The target is a DUF732 domain-containing protein from Rhodococcus.

Target sequence: MPSGFPGPTEPANVDARGQAFLDELKTKGVTVAGNGEIAISTANYICAAKRQGVPNDQISTFVTANVGSEAAASGAEITAEQAGATAQTYIDAASAKYCS

Starting binder: NKLFSSQKLKKAILFQLRIMIAQPIKPEIKKLLKKIRKKAKDGDPDDEGFDSEIIEMLEEVLEEIESSKNPSSDEILVAPMAYNLINMIKSNQ

All structures and binding changes described here are computational predictions, not experimental observations.

## Round 1: L3→M and Q16→E

Binder L3, in the opening loop, grazes target G34 and I38. Q16, in helix 1, rests on target A65 and hydrogen-bonds to S69. With L3→M and Q16→E, predicted affinity holds steady, and the starting design remains the incumbent. M3 settles against I38, while E16 keeps A65 but loses the hydrogen bond, so a gain and a loss may cancel.

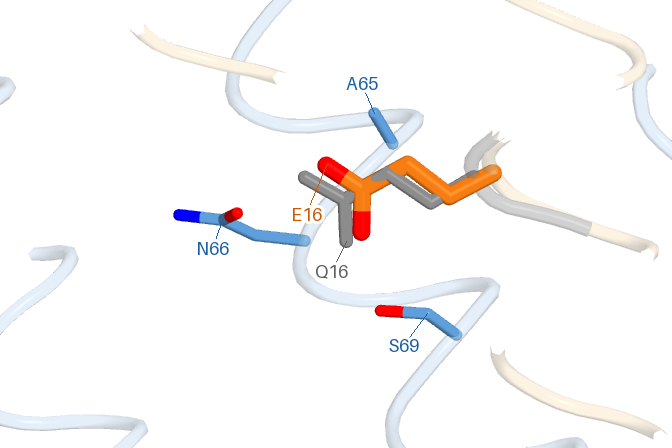
Q16→E beside target A65, N66 and S69, with the old side chain gray, the new one orange and target residues blue. Here and below, any dashes link polar atoms that lie close in one sampled model; the text follows the consensus of the predictions, so the two can differ.

## Round 2: F4→T and F15→L

Both changes replace aromatic rings. F4 lies against target A33, A73 and S74, and F15, in helix 1, covers G68, S69, T79, A80 and A83. The variant scores far below the incumbent and cannot be placed reliably on the target. Smaller side chains probably cover these surfaces poorly, though the two effects cannot be separated here.

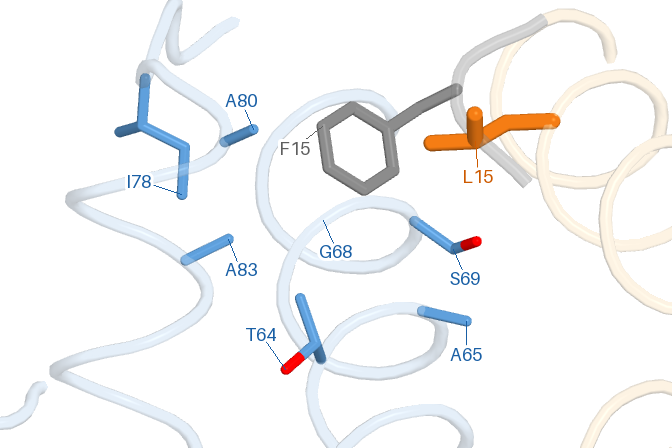
F15→L near target A65, G68, S69, I78, A80 and A83.

## Round 3: Q23→Y

Q23, in the loop after helix 1, only brushes target T61. Tyrosine here is predicted to impair binding. No dependable pose emerges, so the cause is uncertain, but a rigid ring may be awkward to fit at this edge.

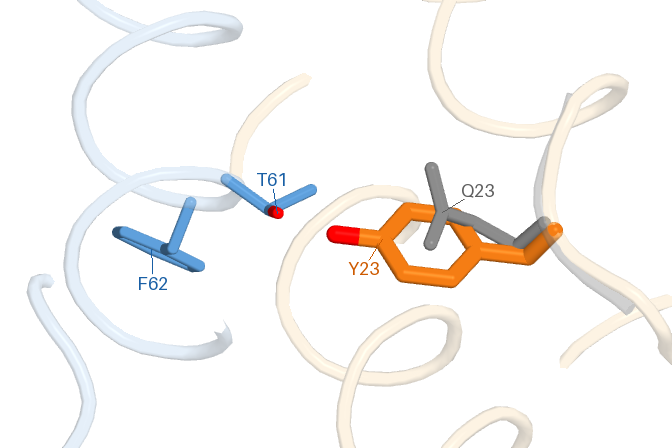
Q23→Y near target T61 and F62, with the variant laid onto the earlier design's pose.

## Round 4: Q23→M

The same glutamine, with its light touch on target T61, now becomes methionine. The change is predicted to be tolerated, and the incumbent stays. M23 packs against T61, while binder N84 loses contact with target P8. A flexible chain seems to fit more easily than tyrosine, without any net benefit.

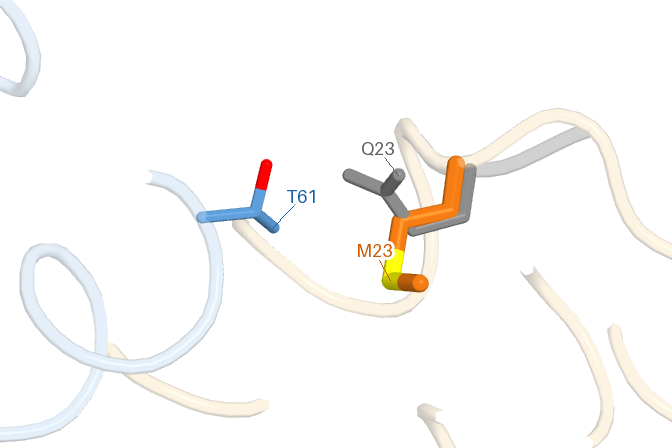
Q23→M beside target T61.

## Round 5: F4→L, Q23→A, P80→I and M88→A

F4 contacts target A33, A73 and S74, and Q23 skims T61. In helix 4, P80 rests on target F5, and M88 just reaches S69 and E70. Predicted affinity falls sharply, and the binding pose becomes uncertain. Losing the F4 ring is one plausible cause, but any of the changes could contribute.

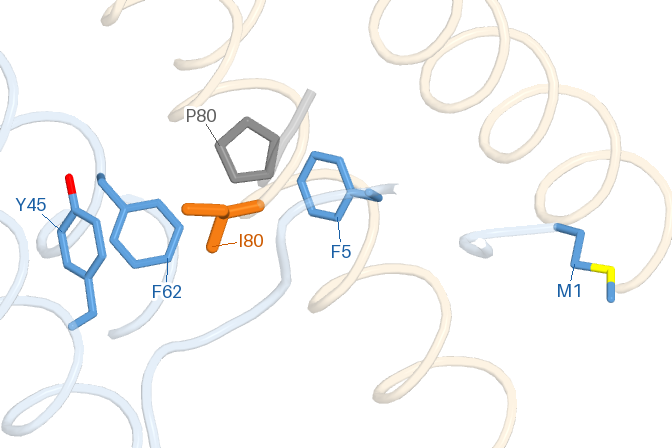
P80→I near target M1, F5, Y45 and F62.

## Round 6: Q16→N and K26→S

Q16 contacts target A65 and hydrogen-bonds to S69, whereas the loop residue K26 has no stable target partner. The pair is predicted to improve binding and becomes the incumbent.

N16 gives up A65 but keeps the bond to S69, and the backbone of binder A12 now also bonds to that serine. S26 stays clear of the target, and binder N84 loses target P8. The shorter amide may seat helix 1 more snugly, although neither change is tried alone.

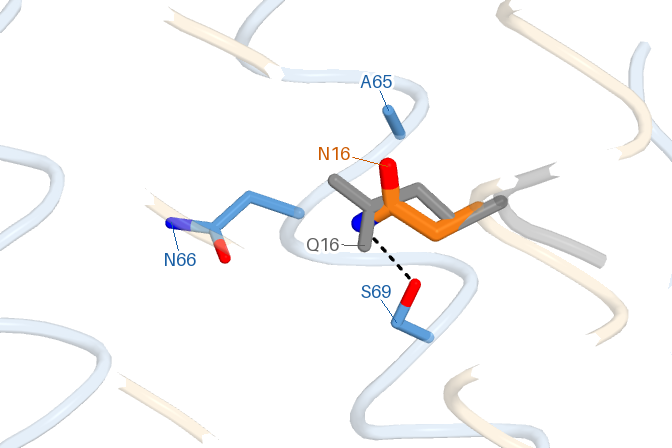
Q16→N beside target A65, N66 and S69.

## Round 7: F15→L

In the incumbent, F15 spans target G68, S69, I78, T79 and A83. Leucine, now the only change, is predicted to be severely damaging and leaves no trustworthy pose. Hydrophobicity alone is evidently insufficient. Glycine and other small residues leave room on a helix surface, which a broad, flat ring probably fills better.

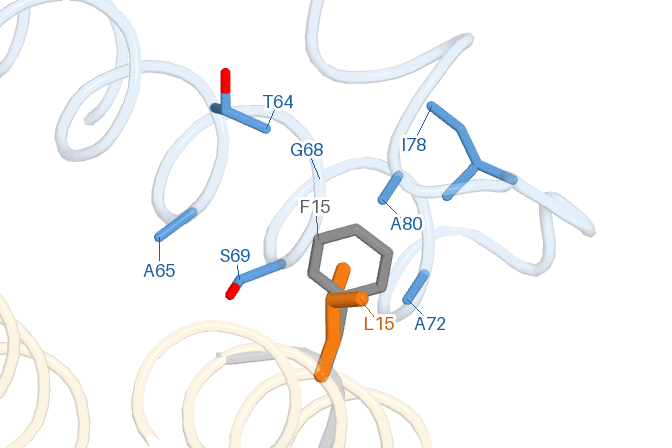
F15→L near target G68, S69, A72, I78 and A80, with the variant laid onto the earlier design's pose.

## Round 8: K8→Q

K8, in helix 1, leans on target A73. With glutamine, predicted affinity rises, and the change is carried forward. Q8 retains that contact and adds a hydrogen bond to the A73 backbone. A neutral amide may suit the end of this target helix because it can bond there without bringing a charge against a nonpolar surface.

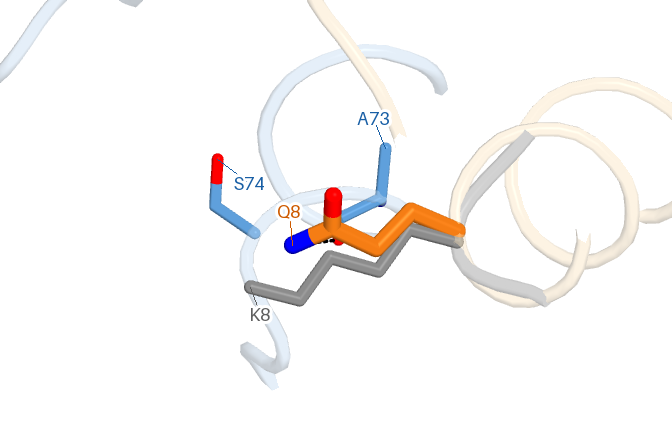
K8→Q beside target A73 and S74.

## Round 9: A12→S

A12 sits against target S69 and hydrogen-bonds to it through the backbone. Serine adds only a hydroxyl, yet the variant scores far below the incumbent. S12 makes only faint contact with S69 and A73, and binder F15 loses target T79. A new bond from binder R18 to the target I78 backbone does not compensate. This close approach between helices probably needs a small, nonpolar side chain.

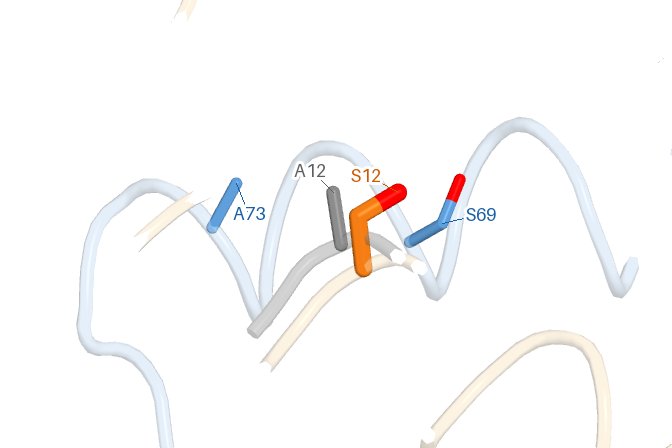
A12→S beside target S69 and A73.

## Round 10: F15→R

F15 lies across target G68, S69, A72, I78, T79 and A83. Arginine is predicted to impair binding greatly. The binder shifts, leaving R15 against target A65. Binder Q8 moves its backbone-directed hydrogen bond from A73 to A72, K11 loses A72, and A12 loses its bond to S69, while P80 and N84 find target Y45 and S41. A charged chain apparently cannot hold this largely nonpolar patch as the ring does.

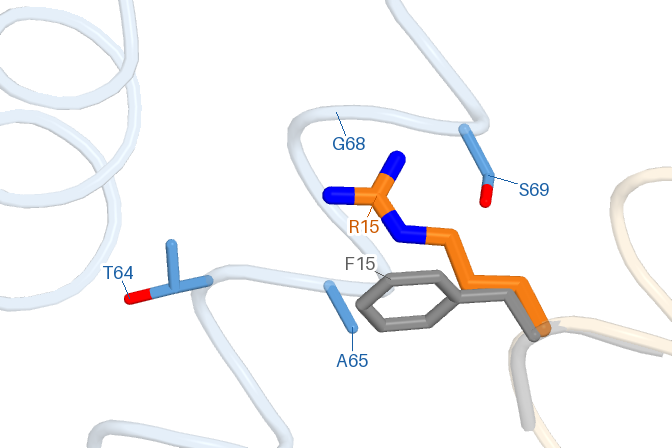
F15→R near target T64, A65, G68 and S69, with the old binder laid onto the new pose.

## Round 11: L77→I and M81→E

In helix 4, L77 contacts target Q58 and T61, and M81 contacts T61 and F62. Predicted affinity falls steeply. I77 keeps the same partners, E81 touches F62 and A65, and binder R18 bonds to the target I78 backbone. Placing a carboxylate against the F62 ring is a likely cost, though isoleucine's different branching could matter too.

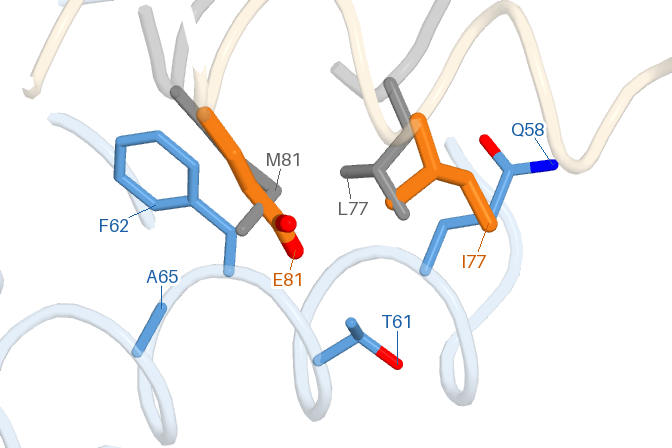
M81→E and L77→I beside target Q58, T61, F62 and A65.

## Round 12: F15→M and I76→Y

F15 occupies its patch between target G68 and A83, while I76, in helix 4, makes no lasting target contact. The pair is predicted to be highly damaging, and no reliable pose is found. This fits a need for the ring at position 15, although Y76 may share the blame.

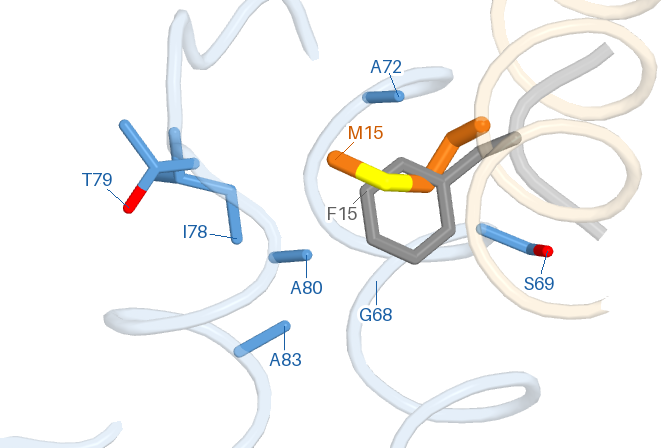
F15→M near target G68, S69, A72, I78, T79, A80 and A83.

## Round 13: P80→A

Binder P80, within helix 4, at this stage only grazes target F62. Alanine is predicted to be advantageous, giving a new incumbent. Binder A80 and L77 now both pack against F62, and binder S73 hydrogen-bonds to target Q58 through its backbone and side chain. Proline lacks the amide hydrogen that helical bonding needs, so replacing it may let helix 4 lie more evenly along the target.

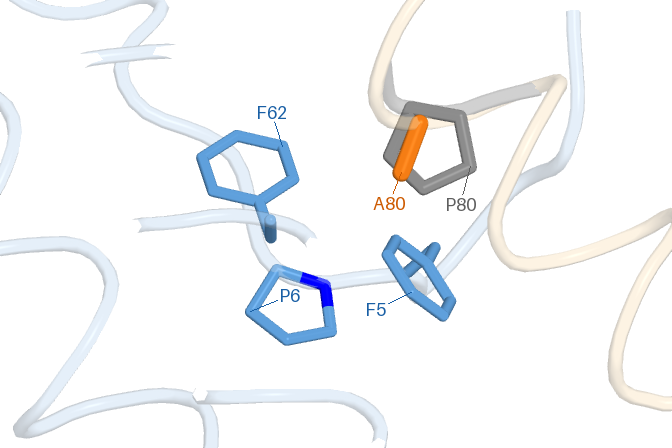
P80→A near target F5, P6 and F62.

## Round 14: S91→G

S91, near the end of helix 4, has no regular contact with the target. Glycine leaves predicted affinity essentially unchanged and is not kept. G91 makes no stable contact either, consistent with a position outside the interface.

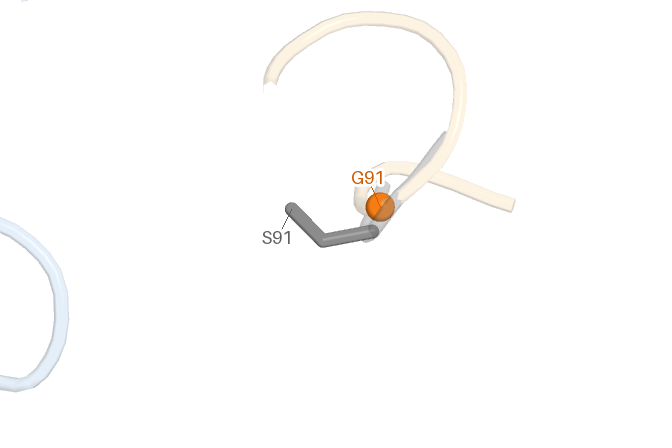
S91→G, with no target residue close enough to be drawn.

## Round 15: K11→E, N16→G, L77→F and N87→K

Binder K11 rests on target A72, N16 bonds to S69, and L77 contacts Q58, T61 and F62. N87 has no steady partner. The variant scores far below the incumbent and lacks a dependable pose. Glycine removes a hydrogen-bonding side chain, phenylalanine may crowd helix 4's contact, and E11 brings negative charge near target E77, but their shares are unknown.

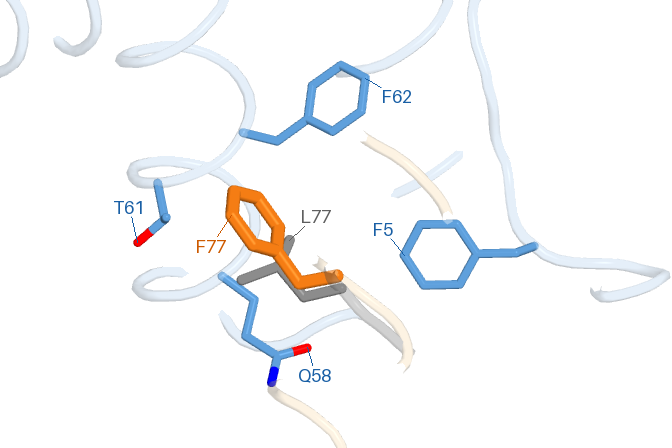
L77→F near target F5, Q58, T61 and F62, with the variant laid onto the earlier design's pose.

## Round 16: M81→F

M81 lies against target F62. With phenylalanine, predicted affinity falls heavily, and the binder cannot be positioned with confidence. Aromatic rings often pair well, but this spot probably depends on methionine's slim, flexible shape.

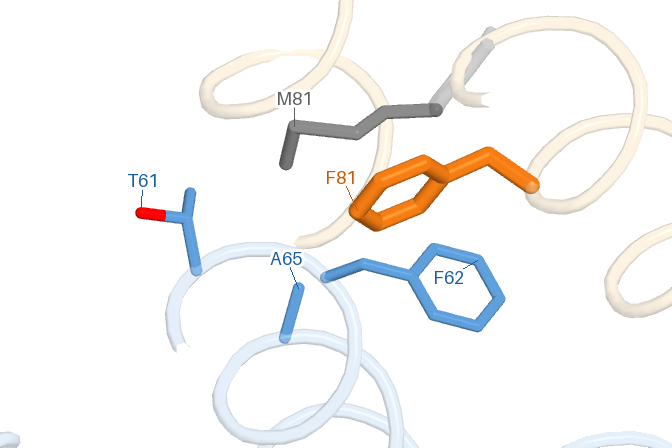
M81→F near target T61, F62 and A65.

## Round 17: F4→Y, E66→D, M81→N and N87→E

F4 contacts target A33, I38, E70 and A73, and M81 contacts F62. Binder E66, in helix 3, and N87 have no stable partners. Together the changes are predicted to impair binding severely.

Y4 retains only A73, N81 still touches F62, and D66 and E87 stay away from the target. Binder L77 trades target Q58 for F5, and S73 loses its backbone bond to Q58. Added polarity at two hydrophobic contacts is a plausible cause, though no change is isolated.

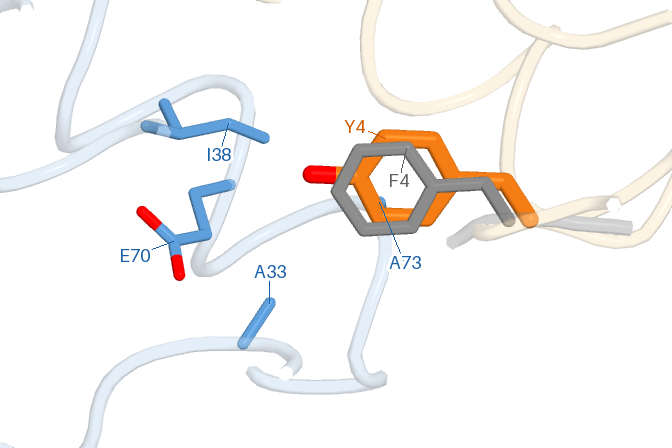
F4→Y near target A33, I38, E70 and A73.

## Round 18: S5→T, S6→D, I29→V and E75→D

These binder residues lie in the opening loop and helices 1, 2 and 4, respectively, and none steadily touches the target. Predicted affinity rises substantially, and all four changes enter the incumbent.

The new residues make no stable contacts either. Elsewhere, binder K11 leaves target A72 and forms a salt bridge with E77, F4 gains S69, and Q8 gains A72. The hydrogen bonds from Q8 to A73 and from A12 to S69 disappear. Aspartate often stabilizes the start of a helix, so the effect may be indirect, but the contacts do not reveal which change matters.

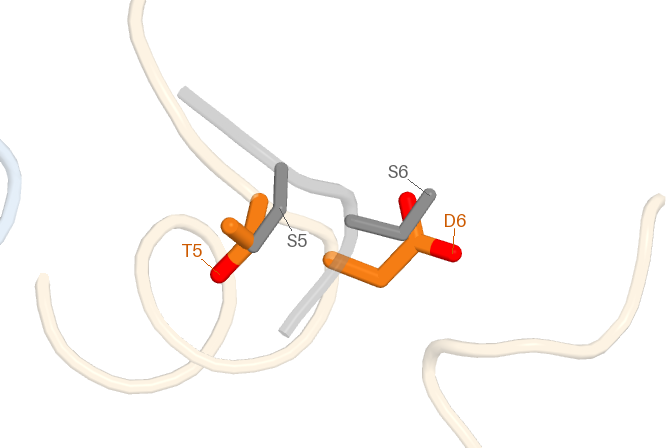
S5→T and S6→D, with no target residue close enough to be drawn.

## Round 19: R18→L and A79→K

Binder R18 just reaches target A80, and A79, in helix 4, has no persistent contact. The variant scores below the incumbent and is dropped. Neither new residue engages the target, but the previous round's rearrangement reverses: the K11 salt bridge and the added F4 and Q8 contacts vanish, and the older contacts return. This hints that the salt-bridged arrangement is preferable, though why it reverts is unclear.

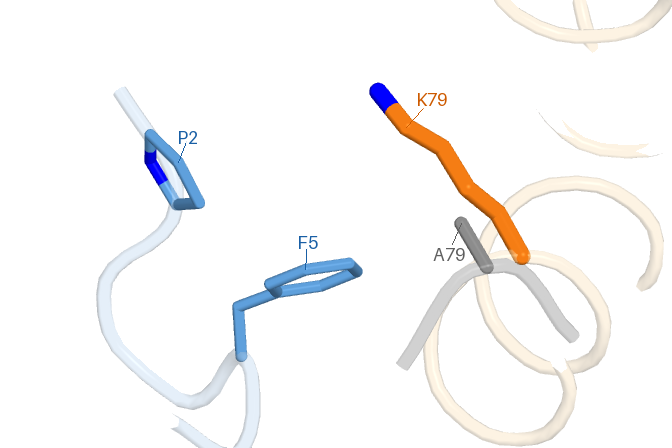
A79→K near target P2 and F5.

## The resulting design

The best design comes from round 18 and carries S5→T, S6→D, K8→Q, Q16→N, K26→S, I29→V, E75→D and P80→A. Its predicted affinity is far above that of the start, and its interface is modelled with confidence.

Final binder: NKLFTDQQLKKAILFNLRIMIAQPISPEVKKLLKKIRKKAKDGDPDDEGFDSEIIEMLEEVLEEIESSKNPSSDDILVAAMAYNLINMIKSNQ

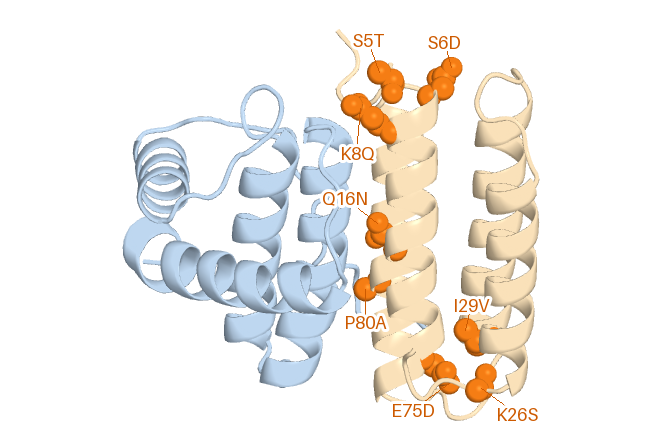
The final complex, with the target pale blue, the binder pale orange and side chains that differ from the start shown as orange spheres.

## What this target wants

Along binder helix 1, the predictions favor phenylalanine at 15, spread over target A65, G68, I78, T79, A80 and A83, and alanine at 12, close against S69. Neutral amides suit position 8, beside target A72 and A73, and probably position 16, which bonds to S69. K11 supplies a positive partner for target E77. In the opening loop, F4 against target I38, S69 and A73 looks worth keeping, although it is never changed alone.

Along helix 4, the predictions favor aliphatic side chains around target F62: leucine at 77, alanine in place of proline at 80, and methionine at 81. Polar residues flank them, with binder S73 and D74 bonding to target Q58 and N84 to N66.

They argue against leucine or arginine at 15, serine at 12, and tyrosine at 23 or phenylalanine at 81. Methionine at 15 and polar residues at 4 or 81 also look unfavorable, though that evidence comes from combined changes. Conservative changes outside the contact surface can still matter, apparently by adjusting how the contacting residues meet the target.